# Mutating an antibody Fv against a ubiquitin-like protein

The target is a ubiquitin-like domain-containing protein from Emiliania huxleyi: MADEAKPEVNKINVRVKNQGGEEIHFALKSTTKLSKMMQAYADRQGQPVDSFRFVFDGERLNPDHTVDDAGLEDQDSIDAFQEQVGGHADKERAAPSFGK

The starting Fv, numbered sequentially along each chain: VH: EVQLQESGPSLVKPSQTLSLTCSVTGDDVRYGEWSWIRKFPGNKLEYMGYIDFEGDTGYHPSLKSRISITRDTSKNQYYLQLNSVTTEDTATYYCASLGPFVWGAGTTVTVSS VL: DIVLTQSPATLSVTPGDSVSLSCRASQSVGSRLHWYQQKSHESPRLLIKYASTLESGIPSRFSGSGSGTDFTLSINSVETEDFGMYFCQQRYGGLYTFGGGTKLEIK

The predicted pose of the binder on its target:
Amino acid sequence: MADEAKPEVNKINVRVKNQGGEEIHFALKSTTKLSKMMQAYADRQGQPVDSFRFVFDGERLNPDHTVDDAGLEDQDSIDAFQEQVGGHADKERAAPSFGK
Amino acid sequence: EVQLQESGPSLVKPSQTLSLTCSVTGDDVRYGEWSWIRKFPGNKLEYMGYIDFEGDTGYHPSLKSRISITRDTSKNQYYLQLNSVTTEDTATYYCASLGPFVWGAGTTVTVSS
Amino acid sequence: DIVLTQSPATLSVTPGDSVSLSCRASQSVGSRLHWYQQKSHESPRLLIKYASTLESGIPSRFSGSGSGTDFTLSINSVETEDFGMYFCQQRYGGLYTFGGGTKLEIK
Repeated sequence: MADEAKPEVNKINVRVKNQGGEEIHFALKSTTKLSKMMQAYADRQGQPVDSFRFVFDGERLNPDHTVDDAGLEDQDSIDAFQEQVGGHADKERAAPSFGK
Repeated sequence: EVQLQESGPSLVKPSQTLSLTCSVTGDDVRYGEWSWIRKFPGNKLEYMGYIDFEGDTGYHPSLKSRISITRDTSKNQYYLQLNSVTTEDTATYYCASLGPFVWGAGTTVTVSS
Repeated sequence: DIVLTQSPATLSVTPGDSVSLSCRASQSVGSRLHWYQQKSHESPRLLIKYASTLESGIPSRFSGSGSGTDFTLSINSVETEDFGMYFCQQRYGGLYTFGGGTKLEIK
């Protein structure tokens, strides 16, 4: 009787794309912390989450933010850049926050 | 390419539990949102519920007391359990991935004595 | 719970006719409304996603329009393979509910 106390939690579909063009689709609640998505992505890749940088709209995403805090909307794309592995320094260009 | 395939019994007796399995290939059941949908003989579709990558579930209100959706990430499968079935649960059951809009082929389950 | 009301329930037409099918939502769903075709003994087939985006491989005689609460699926010059059930689905919030369907049948 019924729906007056139910919190509304929207879900959005976002894509996480790597440099090789692979896409993984996530269905995220607006209240989901980004660290949860980042960890799930890293687990799929078999790599530590620290080895990835996640960028949306030119800005590095904060793992402590929620989907809503980050301003993510349905159909948005997140770029995942992998940190250098194996000591090739010229392959790694950590983008420490170009979009501020 | 993502493919989903339902498996389980085609005949279940009233008052028993219907258990179905969805096997996923070409994707990882850990991510996205995985759902069960059924089509009744009168061509009505019902969204039964989901399990998402956080492990949270949502269920149709009319089924809430007797439905369970679970997954096994090591087998890349997810499951439907529907308790205390009646003849009104006779339907074609589909698993579906709602992010990429992929559906299984469906499995017809008849509830009769 | 977002209710989708499809009309008409049945639409009888001759091949070559152009038709429009209605889906109305009980609250705004933005553009997160999708259309499916289902023929006997087949899985639903996605036709239109996000109100107006034609799915790859679907003939251009299908089109979708609308936003918010009022949506239309149009079929320009119905072909014999188009007869069957048509469903709308919202993926905006809550459980992703379906409309009651429109049966497109030969006159």

All structures and outcomes here are computed by a structural model, so they are plausible predictions that no measurement has verified.

## Round 1

Q: What does VH D52Y, in CDR-H2, do to the starting design?

A: Predicted binding is weaker. VH D52 forms a salt bridge with target K11, and with tyrosine there the model cannot place the antibody reliably. Lost charge, added bulk or both could be responsible. The starting design remains the baseline.

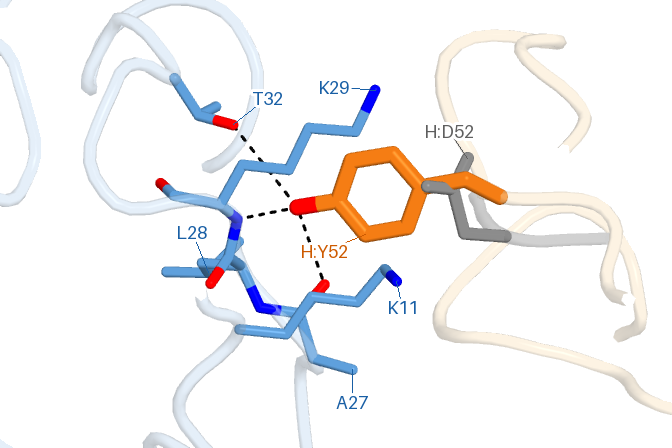
VH D52Y near target K11, A27 and K29, with the old side chain gray, the new one orange and target residues blue. Each close-up shows one of several predicted models, with close polar atoms joined by dashes; the description keeps to bonds found in a majority of the models.

## Round 2

Q: How does VH F53Y + VH G99T, spanning CDR-H2 and CDR-H3, fare?

A: The calculation disfavors the pair. VH F53 lies against target F26, L28, K36 and A40, a largely nonpolar patch, while VH G99 only grazes target N13. The variant has no dependable binding mode. A hydroxyl may suit that patch poorly, or threonine may crowd CDR-H3, but the effects cannot be separated.

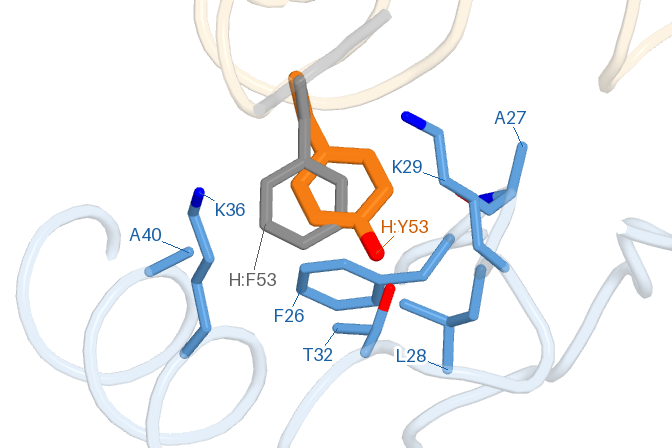
VH F53Y, laid onto the baseline pose, with target F26, L28, K36 and A40.

## Round 3

Q: What happens with the small polar side chain of VH D52S?

A: The variant is predicted to bind more weakly. The aspartate that paired with target K11 is gone, and the complex becomes uncertain. Since small serine and large tyrosine both do worse, the missing negative charge is a likelier explanation than size.

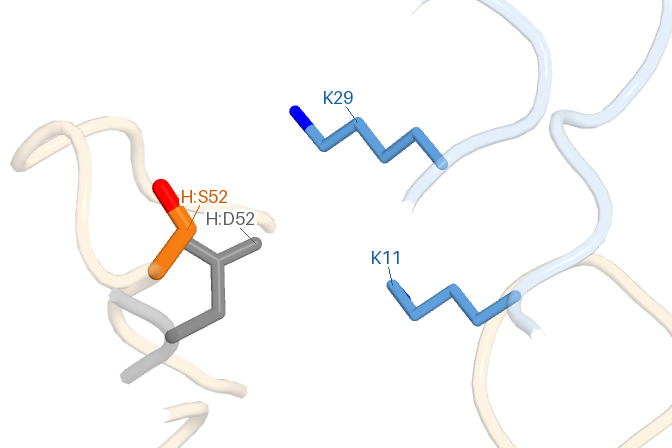
VH D52S beside target K11 and K29.

## Round 4

Q: What is the effect of VL Y50L, in CDR-L2?

A: Predicted binding is stronger, and this becomes the baseline. The tyrosine rests against target Q75 and hydrogen-bonds to it. Leucine keeps the contact without the bond, and VH F101 now reaches Q75 too. The smaller side chain may let both chains settle around this glutamine.

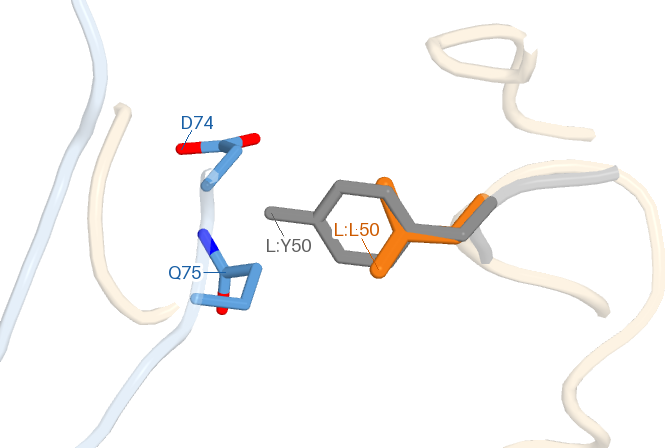
VL Y50L with target D74 and Q75, the old binder laid onto the new pose.

## Round 5

Q: How does the design respond to VH D56I, in CDR-H2?

A: It is predicted to bind much more weakly. VH D56 makes a salt bridge with target K29, which isoleucine cannot supply, and the model finds no convincing placement for the variant. This charge pair probably helps position the loop.

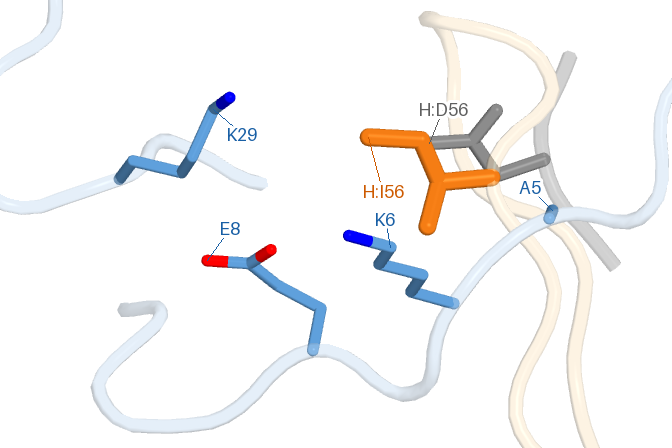
VH D56I with target K6, E8 and K29.

## Round 6

Q: What follows from giving CDR-H3 an extra side chain with VH G99L?

A: The calculation strongly disfavors it. In the current baseline, VH G99 hydrogen-bonds through its backbone to target Q75. Leucine instead contacts target N13 and H25, and the antibody shifts. VH D27 loses its hydrogen bonds to target H25 and takes over from VH D28 as the salt-bridge partner of target R44. Making room for leucine seems to cost more than the new contacts return.

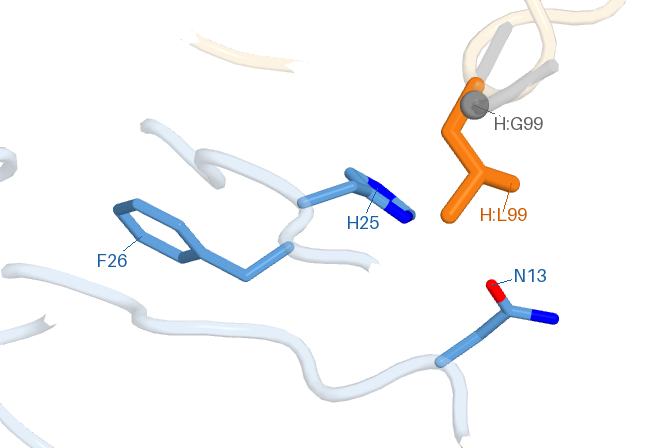
VH G99L with target N13, H25 and F26, the old binder laid onto the new pose.

## Round 7

Q: Which way does VL Y92R, in CDR-L3, move the prediction?

A: Predicted binding is weaker. Tyrosine leans on target N10, whereas arginine finds no lasting partner. The hydrogen bonds from VH D27 to target H25 also disappear, a loss on the other chain that the local contacts do not explain.

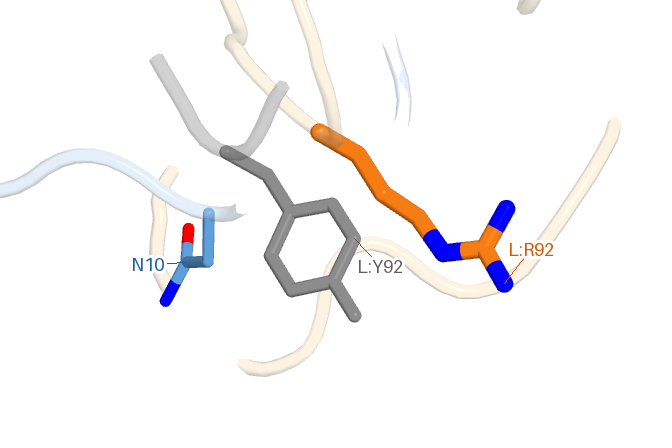
VL Y92R beside target N10.

## Round 8

Q: What about a small side chain in CDR-H3, with VH G99S?

A: This variant is predicted to bind far more weakly. The baseline's backbone hydrogen bond to target Q75 gives way to a poorly defined complex. Serine, leucine and the pair containing threonine all lose ground, suggesting that this position needs glycine's minimal size or backbone freedom.

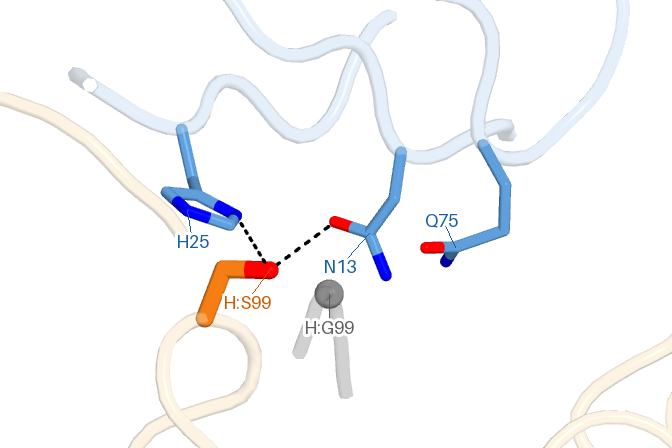
VH G99S with target N13, H25 and Q75.

## Round 9

Q: What comes of VH Y31F + VH Y50D, in CDR-H1 and CDR-H2?

A: The pair is strongly favored by the calculation, and both mutations join the baseline. VH F31 keeps the tyrosine's contacts with target I24, F26, A40 and R44 and its backbone pairing with target A27, giving up only the hydrogen bond to the A40 backbone. VH Y50 lies against target K11, while VH D50 has no persistent contact.

Elsewhere, VH E33 gains a hydrogen bond to target N13 and a contact with target A27, and VH R30 comes near the similarly charged target R44. Phenylalanine may better suit the mostly nonpolar patch, and aspartate may complement the lysine-rich surface, but this round isolates neither.

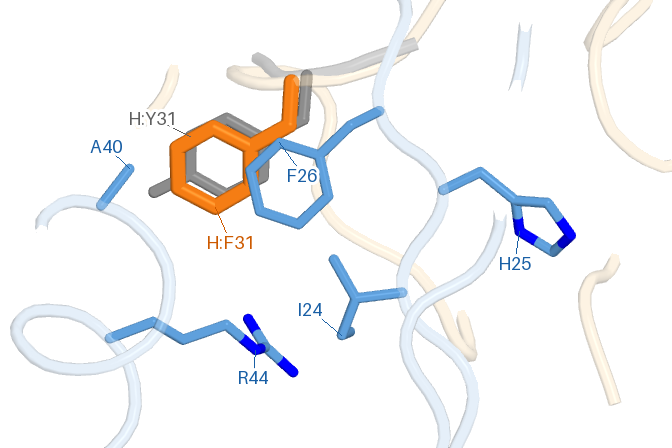
VH Y31F among target I24, F26, A40 and R44.

## Round 10

Q: How does VH D52L, in CDR-H2, behave on this baseline?

A: Predicted binding is essentially unchanged, so the baseline stays. Leucine trades the salt bridge to target K11 for simple contact, but VH D50 now pairs with that lysine, and VH F53 reaches target M37. The second aspartate, absent in rounds 1 and 3, appears to cover for the lost charge.

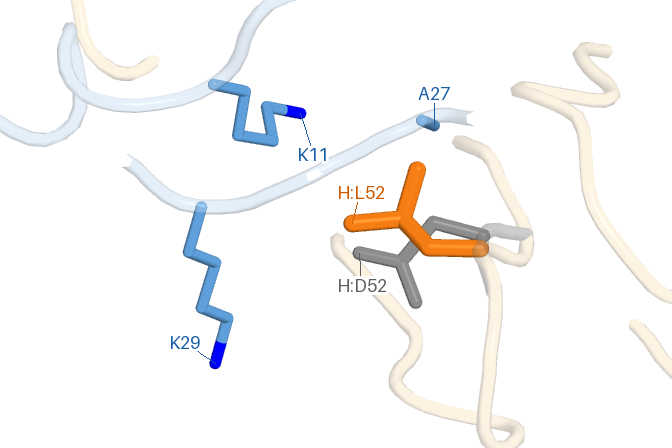
VH D52L with target K11, A27 and K29.

## Round 11

Q: What does VH E54F, an acid-to-aromatic change in CDR-H2, do?

A: Predicted binding is much weaker. In this baseline the glutamate touches target K29 and forms a salt bridge with target K36. Phenylalanine sits against target T32 and K36 but offers no charge. Next to these lysines, a ring is apparently a poor substitute for a carboxylate.

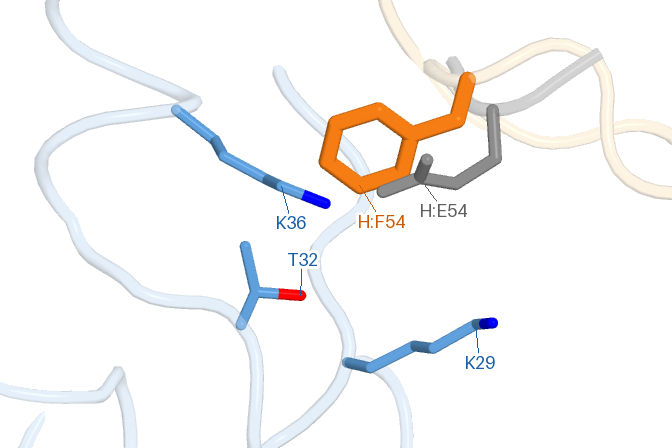
VH E54F with target K29, T32 and K36.

## Round 12

Q: What is the result of VH P100V + VL R91G, in CDR-H3 and CDR-L3?

A: The pair is disfavored by the calculation. Valine preserves proline's contact with target H25, while glycine loses the arginine's faint contact with target N13. The hydrogen bond from VH E33 to N13 goes too, although VL R32 gains contact with target D74. Looser loops or poorer support around N13 could be the cause, and either mutation might be responsible.

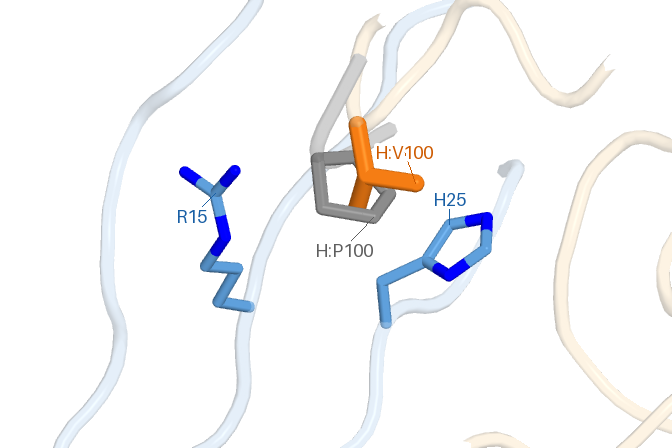
VH P100V with target R15 and H25.

## Round 13

Q: How do the rings of VH G32F + VH D56Y, in CDR-H1 and CDR-H2, affect the design?

A: It is predicted to bind far more weakly. VH G32 makes a backbone-to-backbone hydrogen bond with target H25, and VH D56 pairs with target K29. The variant cannot be placed with any certainty. Losing the acid may be enough, as round 5 suggests, though phenylalanine could also keep the backbones apart.

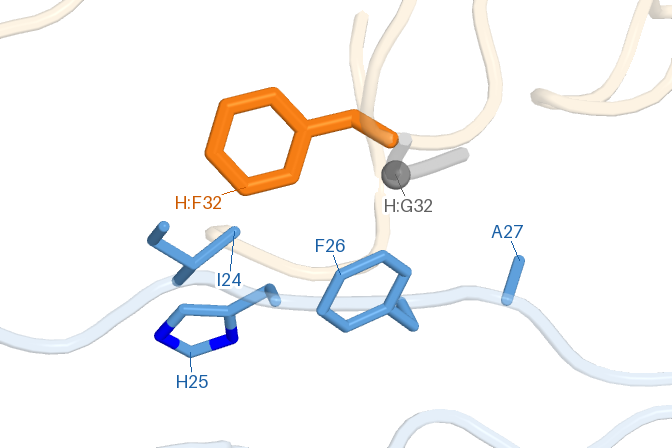
VH G32F beside target I24, H25, F26 and A27.

## Round 14

Q: What happens with VH D28S + VL L50Y, which alters CDR-H1 and restores the CDR-L2 tyrosine?

A: The calculation heavily disfavors it. In the baseline, VH D28 forms a salt bridge with target R44 and VL L50 touches target Q75, but no reliable arrangement emerges for the variant. Round 4 already favors leucine over tyrosine, and removing the acid may add to the cost.

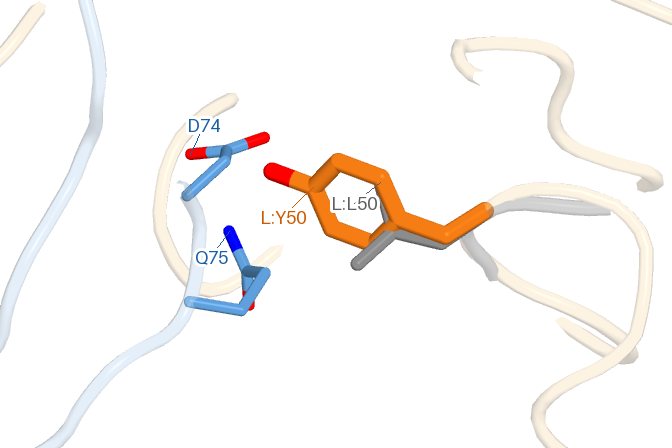
VL L50Y, laid onto the baseline pose, with target D74 and Q75.

## Round 15

Q: How does VH D28L + VH F31Y, both in CDR-H1, compare with the baseline?

A: Predicted binding is far weaker. Leucine touches target I24 and R44 but forfeits the salt bridge. Tyrosine keeps target F26, A40 and the backbone bond to A27, yet loses I24 and R44. VH G32 also loses its bond to target H25, and VH F53 exchanges target F26 for A27. Both variants lacking VH D28 do badly, which hints that its charge matters, but each carries another mutation.

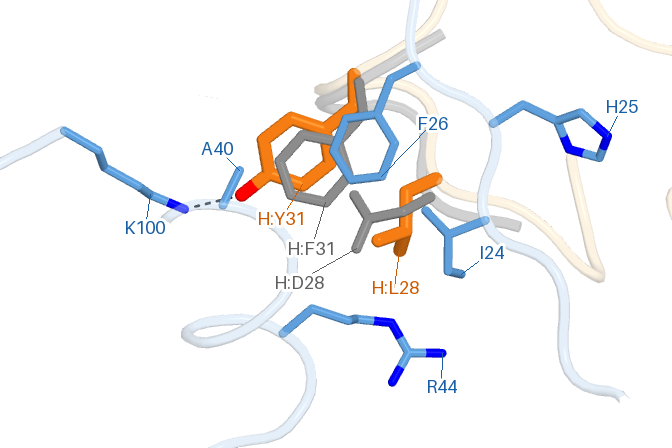
VH D28L + VH F31Y with target I24, F26, A40 and R44.

## Round 16

Q: What does VH D52S, in CDR-H2, do on the current baseline?

A: The variant is predicted to bind more tightly and becomes the baseline. Serine replaces the salt bridge to target K11 with a hydrogen bond, while VH D50 takes up the charge pairing. VH E33 also settles against that lysine, and VH F53 gains target M37.

The same mutation is disfavored in round 3. The likely difference is VH D50: once it supplies the charge, serine may ease crowding among the acids while offering a hydrogen bond that leucine cannot.

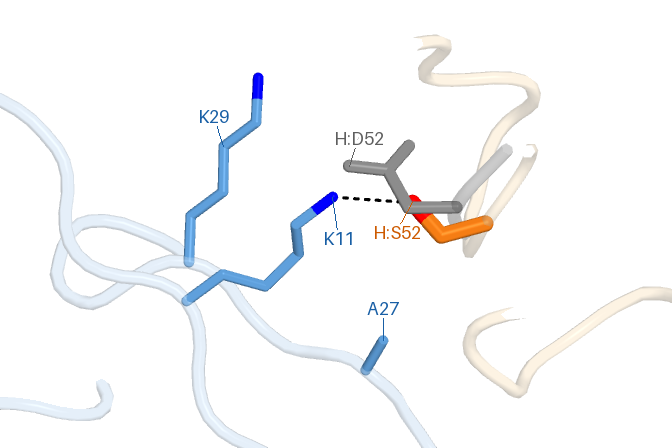
VH D52S with target K11, A27 and K29.

## The resulting design

The best design carries VH Y31F + VH Y50D + VH D52S + VL Y50L. It has a confidently modelled interface and is predicted to bind much more tightly than the start.

Its sequence: VH: EVQLQESGPSLVKPSQTLSLTCSVTGDDVRFGEWSWIRKFPGNKLEYMGDISFEGDTGYHPSLKSRISITRDTSKNQYYLQLNSVTTEDTATYYCASLGPFVWGAGTTVTVSS VL: DIVLTQSPATLSVTPGDSVSLSCRASQSVGSRLHWYQQKSHESPRLLIKLASTLESGIPSRFSGSGSGTDFTLSINSVETEDFGMYFCQQRYGGLYTFGGGTKLEIK

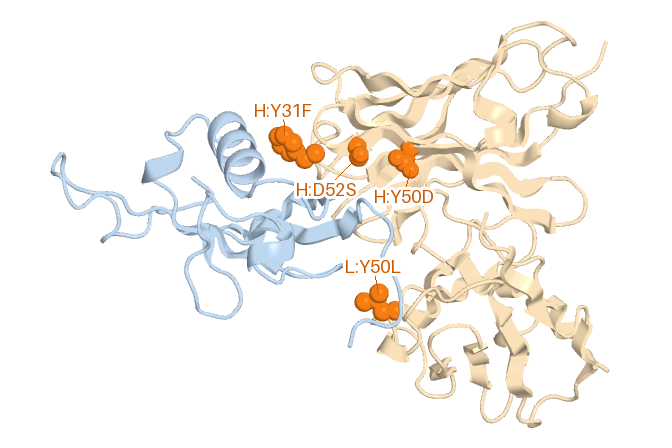
The whole final complex, with the target pale blue, the binder pale orange and side chains that differ from the start as orange spheres.

## What this target wants from a binder

The predictions favor a nonpolar aromatic center surrounded by acids. VH F31 and VH F53 cover the patch around target F26 and A40. Designs with phenylalanine outperform those with tyrosine at these positions, though neither swap is tested alone.

Around that center, the favored pairings are VH D28 with target R44, VH E54 with target K36, and VH D56 with target K29. Target K11 is met by VH E33, D50 and D56. At VH position 52, small polar serine is preferred, but only in the background containing VH D50.

The calculation also favors glycine at VH position 99 and leucine at VL position 50, both beside target Q75. The best design retains CDR-H1's backbone pairing with target H25 and A27, along with the hydrogen bonds from VH D27 to H25.

The predictions argue against replacing VH E54 or VH D56 with hydrophobic residues, putting arginine in place of VL Y92, and adding a side chain at VH G99 or, less certainly, VH G32. They favor removing a salt-bridging acid only when another acid can take over its partner.